Binder changes at the surface of a DUF6883 domain-containing protein

A helical tyrosine stands out at this site on the target, a DUF6883 domain-containing protein: it offers a hydrogen bond to one binder side chain and a packing surface to another. The binder is a 66-residue helical minibinder. All structures and shifts in binding described here are computed, and none comes from experiment.

Target sequence: MKIPNNNLSFVADNKITEYLLSDIHEIGKHKADFFKRFGFDLSDVETFKYSLIQHSIDRDIEETKDSDFGIKYELKCEIKTPDDRNPCIVTVWIVENGQEEPKLVTAYPAK

Starting binder: MIKEMLRIALDEANDPDVEKYFEKIIRENAGDKEAQGEKLIKLFDGMFDEEGMARFEKAYEEYLAQ

The predicted pose of the binder on its target:
């Protein structure tokens, strides 16, 4: 089963530049180390954005969680990467109360 | 309160590492609600979208008022 409205999935640019691919964010720098190993880089934010959005389209719901602000969906596994190793990750998306589009919350390596 | 701020942060981040960084900032700045808030806002910059940060800041303002 796919997340609802995944044709509207949205990834904010600052989520990538200031967190998921940031070398300086205290928490995010560890995620950036992972994603950069597979070919993502700040010189091409759009490639990472498209891979995350495609993950929301292609992957099935692993878990659904209620939030005060909406419904969160965890999706697993393979993300398309520039080096074609396509590692297993979790992406987390929220459809906020009263909104239609899934918004990226975070992404991290699967165990 | 601090619990409410943490709950909002966990909902916005969905990341197990958030709780330990949150608790560290609170502990290291005990007695200084303004320093706690400034450091937490800086920690979450980039992690939350504009709406999420607004939600967190509202909870922080309520915490300051206590």

That tyrosine, Tyr19, belongs to a helical patch with target His25, Ile27 and Lys31, which binder Asp15, Tyr21, Leu43 and Met47 cover. The target's strands and a loop carrying Asp68 and Phe69 form a second patch, met by binder Arg7, Asp11, Asn14 and Arg55. Each mutant is made from, and compared with, the best design so far.

Mutant 1. Asp11Tyr + Ala13His is predicted to be deleterious. Binder Asp11 starts with a backbone hydrogen bond to target Lys72, and Ala13 grazes target Val105 and Thr106. Two rings may crowd the strands, but the mutant cannot be placed reliably on the target, so its contacts are unknown.

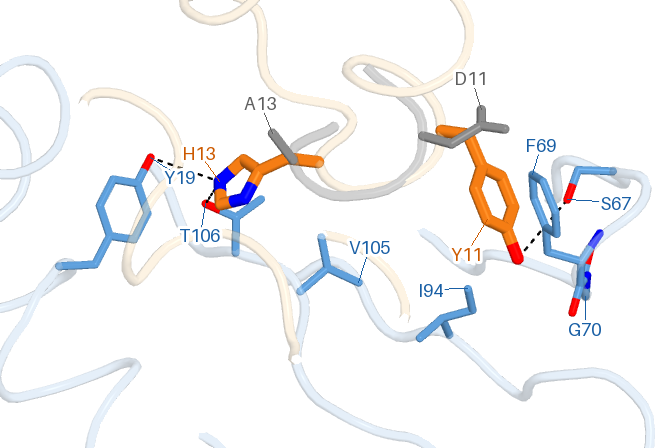
Asp11Tyr + Ala13His near target Ser67, Phe69 and Val105, with old side chains gray, new ones orange and target residues blue. Throughout, dashed lines are the polar contacts of just the one model drawn; the text goes by what most predictions agree on, which may be fewer bonds.

Mutant 2. Asn14Glu + Leu40Ile is also predicted to be deleterious. Binder Asn14 hydrogen-bonds to target Lys72 and Glu74 and rests against Val92, while binder Leu40 makes no lasting contact. No dependable binding mode emerges. A carboxylate beside target Glu74 could turn a hydrogen bond into repulsion, though an effect of Ile40 on the fold is also possible.

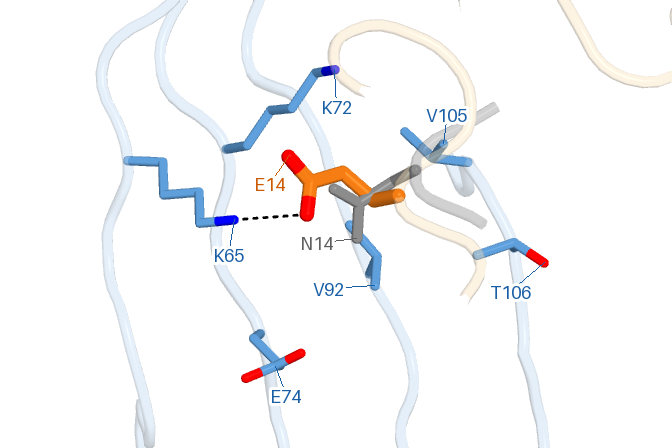
Asn14Glu beside target Lys72, Glu74 and Val92.

Mutant 3. For Leu10Val + Met47Glu, the predicted effect is deleterious. Binder Leu10 only brushes target Lys72, but Met47 lies against target Tyr19, His25 and Ile27 and makes a backbone hydrogen bond to Lys15. The mutant's placement is uncertain. Burying a charge in this largely nonpolar patch would probably be costly.

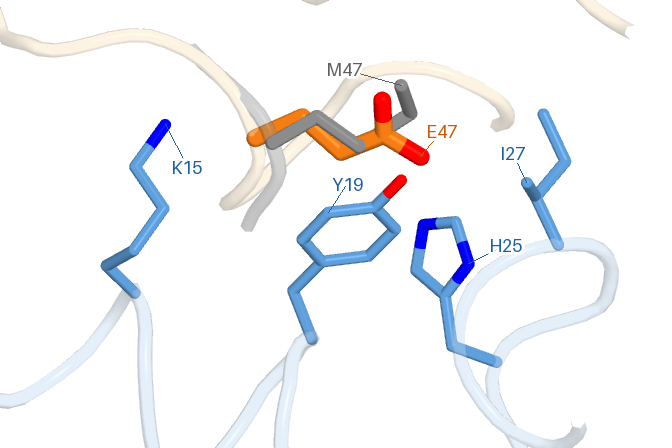
Met47Glu, overlaid on the earlier design's pose, with target Lys15, Tyr19, His25 and Ile27.

Mutant 4. Arg7Val + Arg55Lys is predicted to be deleterious. Binder Arg7 forms a salt bridge with target Asp68, and Arg55 pairs with target Glu96 while leaning on Phe69. Valine gives up the charge whereas lysine keeps it, making position 7 the likelier cause, but there is no trustworthy complex to check.

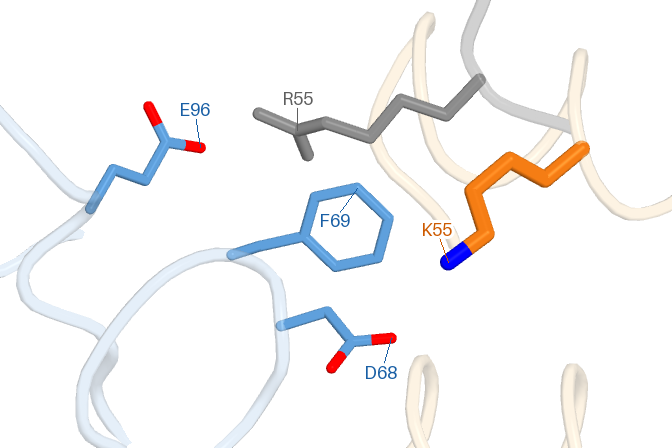
Arg55Lys with target Asp68, Phe69 and Glu96.

Mutant 5. The prediction for Asp15Met + Met47Val is deleterious. Binder Asp15 hydrogen-bonds to target Tyr19 and pairs with Lys31, a polar role that methionine cannot fill. At binder position 47, valine is probably too short to span target Tyr19, His25 and Ile27. Either loss could explain why the mutant finds no clear orientation.

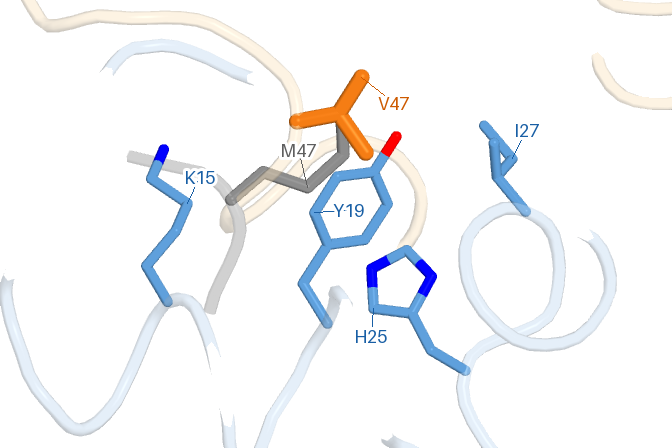
Met47Val facing target Tyr19, His25 and Ile27.

Mutant 6. Gly46Tyr + Phe48Tyr is predicted to be deleterious. Binder Gly46 skims target Asn14, Lys15, Glu18 and Tyr19, and Phe48 just reaches target Lys15. A tyrosine may be too large for the space over the glycine, although the new complex is too uncertain to show a clash.

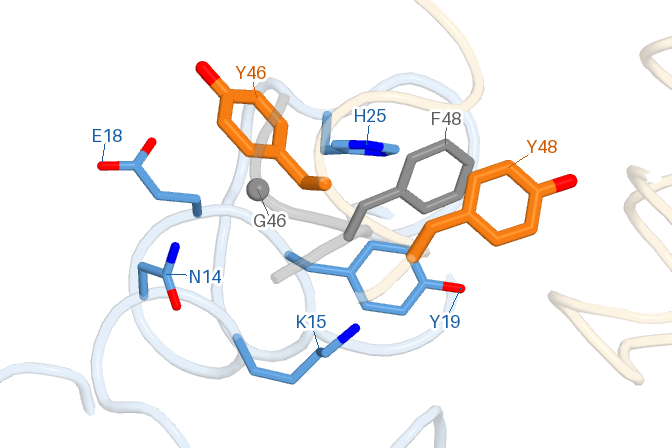
Gly46Tyr + Phe48Tyr near target Lys15, Glu18, Tyr19 and His25.

Mutant 7. Asp17Phe + Gly46Arg likewise has a deleterious predicted effect. Binder Asp17 makes only glancing contact with target Ile27. Arginine at position 46 might in principle pair with target Glu18, yet no reliable arrangement appears. Bulk may again be the problem, or the loss of the aspartate may matter.

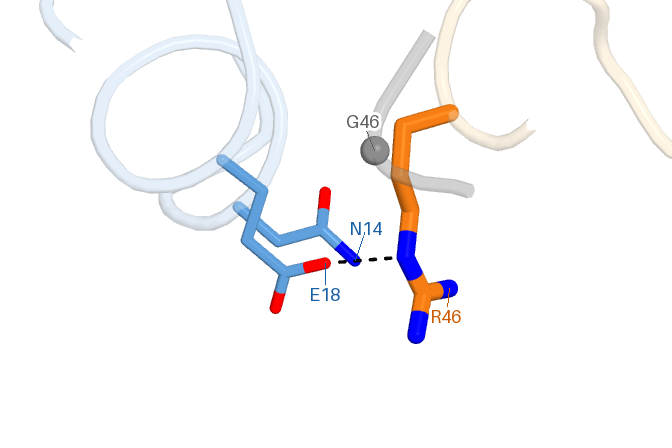
Gly46Arg beside target Asn14 and Glu18.

Mutant 8. Asp17Glu + Arg55Met is predicted to be deleterious. Methionine could still lie against target Phe69, but it cannot replace binder Arg55's salt bridge to target Glu96. With the binding mode unresolved, that loss cannot be separated from the effect of a longer acid at position 17. The starting binder remains the best design so far.

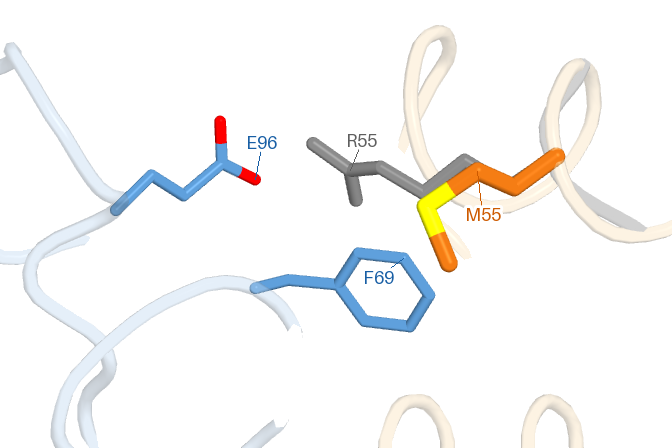
Arg55Met, superimposed on the earlier design's pose, with target Phe69 and Glu96.

Mutant 9. Glu12Ala + Gly46Pro is predicted to be beneficial. Binder Pro46 presses against target Glu18 and His25, where glycine offered little, while position 12 still only grazes target Phe69 and Val105. Binder Asp11 gains contact with target Ser67 and a hydrogen bond to the Asp68 backbone. Binder Asp15 gains a hydrogen bond to target Thr106, and Asp45 loses its backbone bond to target His25. Proline's compact, rigid ring plausibly fits where tyrosine and arginine do not, though removing Glu12 may contribute. Both changes are carried forward.

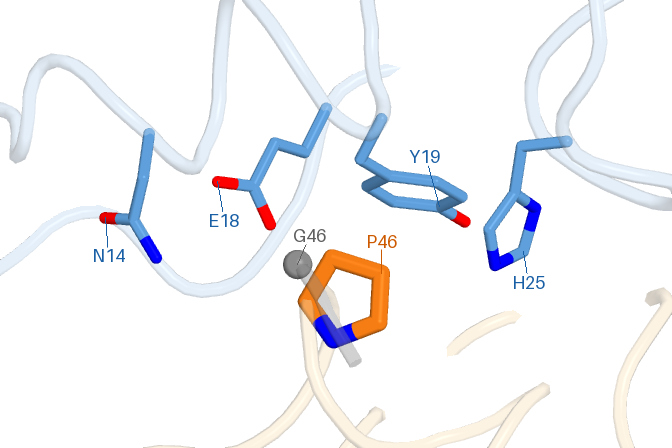
Gly46Pro with target Glu18, Tyr19 and His25.

Mutant 10. Asp17Glu + Met47Leu is predicted to be strongly deleterious. In the best design so far, binder Asp17 forms a salt bridge with target Lys31, and Met47 still covers target Tyr19, His25 and Ile27. Both changes preserve chemical character, yet the mutant has no convincing placement, suggesting that length or branching matters at one or both positions.

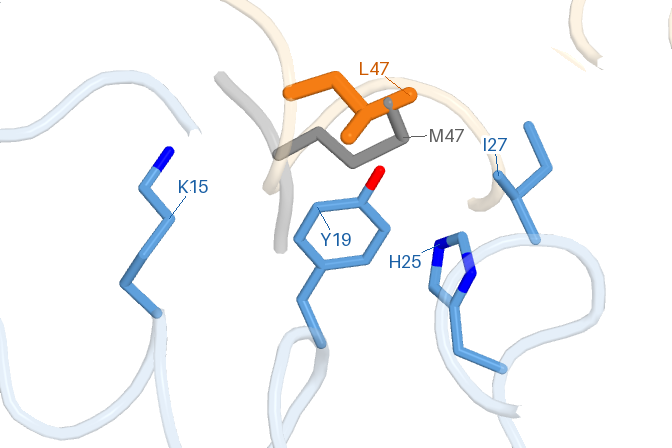
Met47Leu among target Lys15, Tyr19, His25 and Ile27.

Mutant 11. For Ala13Asn + Glu57Lys, the predicted effect is beneficial. Where alanine hardly reached, binder Asn13 sits against target Val105 and hydrogen-bonds to its backbone. Binder Asp17 gains contact with target Ile27, while Asn14 lets go of target Lys72 and Asp15 loses its bond to target Thr106. An amide suits an exposed strand backbone and is the likelier contributor. Position 57 has no steady contact before or after, though its charge reversal could act indirectly. Both changes are kept.

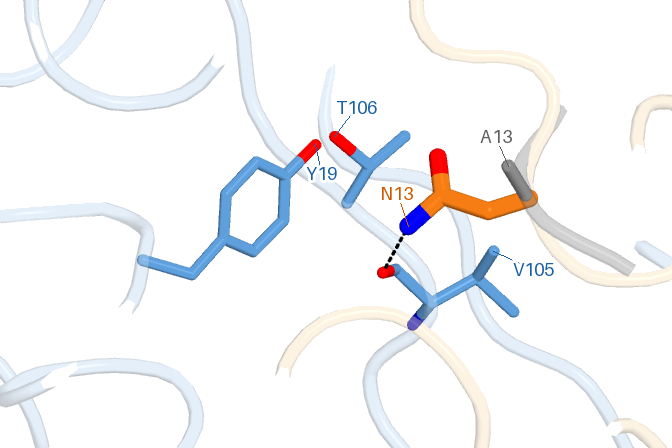
Ala13Asn near target Tyr19, Val105 and Thr106.

Mutant 12. Asn13Ala + Asp49Tyr is predicted to be deleterious. Binder Tyr49 replaces an acid close to target Glu96 and nestles against Phe69 and Ile94, and binder Asn14 regains its bond to target Lys72. However, Ala13 gives up the hold on target Val105. That loss seems to outweigh the gains, although tyrosine may carry a cost of its own.

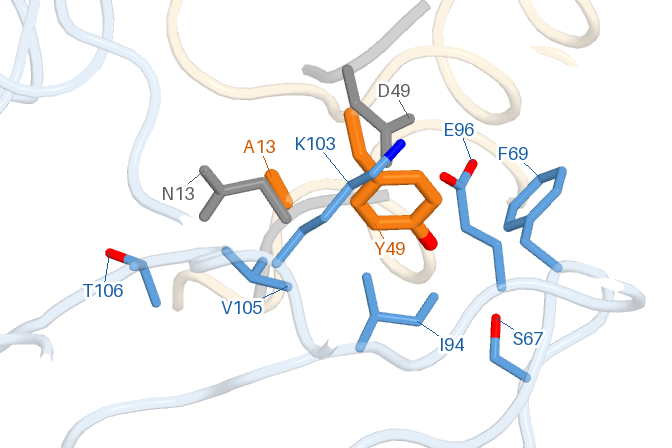
Asn13Ala + Asp49Tyr with target Phe69, Ile94, Glu96 and Val105.

Mutant 13. Asn14Thr + Asp15Ala has a strongly deleterious predicted effect. Alanine cannot keep binder Asp15's links to target Tyr19 and Lys31, and a branched threonine may distort the binder loop where it meets target Val92. The mutant has no well-defined position on the target. As in mutant 5, the loss of Asp15 is suspect but not isolated.

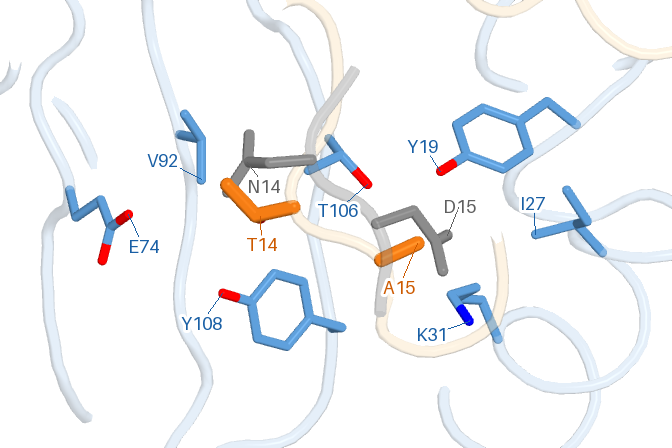
Asn14Thr + Asp15Ala, overlaid on the earlier design's pose, with target Tyr19, Lys31 and Val92.

Mutant 14. Arg7Ile + Leu10Glu is predicted to be deleterious. Binder position 7 loses its salt bridge to target Asp68, and Glu10, like leucine, merely brushes target Lys72. Binder Asn14 recovers its contacts with that lysine, but Glu51 now lies near the like-charged target Glu96. Poorer charge matching is a reasonable explanation.

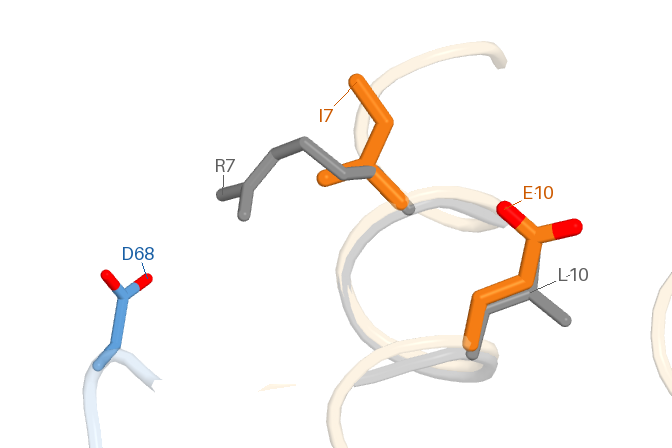
Arg7Ile + Leu10Glu with target Asp68.

Mutant 15. Asn14Ser + Arg55Lys is predicted to be beneficial. Binder Ser14 keeps the contact with target Val92 and adds a hydrogen bond to Lys72. Binder Lys55 stays against target Phe69 and gains a salt bridge to Asp68. These links apparently outweigh binder Glu51's approach to target Glu96, and both changes are carried forward. Neither earns sole credit, but the result adds to the suspicion of Arg7Val in mutant 4.

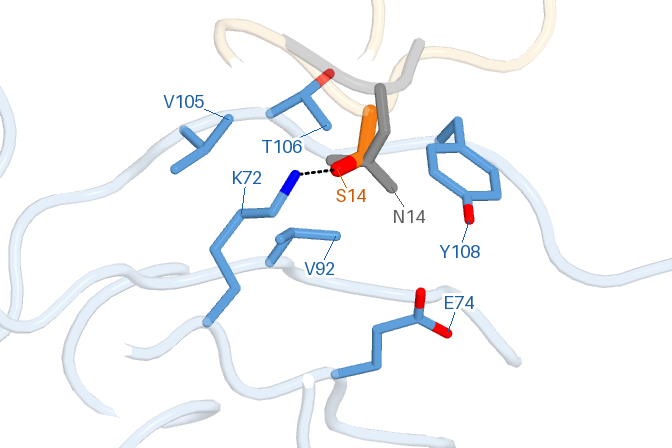
Asn14Ser beside target Lys72, Glu74 and Val92.

Mutant 16. The prediction for Arg7Gln + Asp17Phe is strongly deleterious. Binder Gln7 cannot maintain the salt bridge to target Asp68, and Phe17 keeps contact with target Ile27 but forfeits the bridge to Lys31. Binder Asp11 also loses its polar links to target Ser67, Asp68 and Lys72. New contact between binder Ala12 and target Phe69 appears to be little compensation.

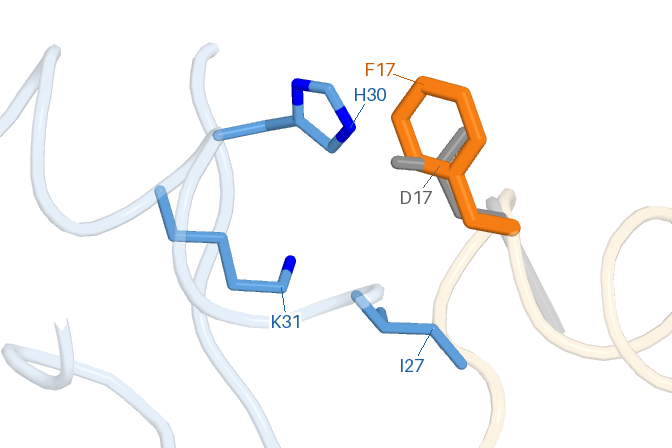
Asp17Phe near target Ile27, His30 and Lys31.

The best design overall is mutant 15, which carries Glu12Ala + Ala13Asn + Asn14Ser + Gly46Pro + Arg55Lys + Glu57Lys. Its predicted binding is far better than the starting binder's, and its interface is modelled with confidence.

Final binder: MIKEMLRIALDANSDPDVEKYFEKIIRENAGDKEAQGEKLIKLFDPMFDEEGMAKFKKAYEEYLAQ

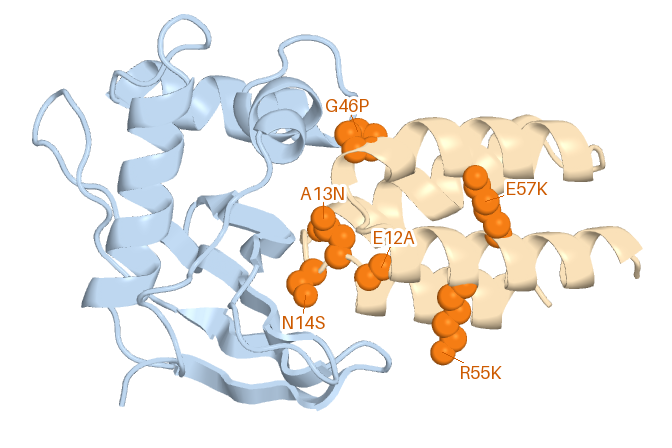
The final complex, with the target pale blue, the binder pale orange and side chains that differ from the start as orange spheres.

On the target's helical patch, the predictions favor a close fit: flexible, unbranched Met47 and compact Pro46 from the binder against target Tyr19 and His25, with binder Tyr21 and Leu43 covering target Ile27. Short acids at binder positions 15 and 17 pair with target Lys31, and the first also hydrogen-bonds to Tyr19.

On the strands and loop, they favor small polar groups and matched charges. Binder Asn13 meets the backbone of target Val105, binder Asp11 and Ser14 engage target Lys72, and binder Arg7 and Lys55 both pair with target Asp68.

The predictions argue against neutral residues at binder positions 7 and 15, bulky ones at 46, and even conservative replacements of Asp17 or Met47. Because every mutant carries two changes, these preferences for single positions remain inferences.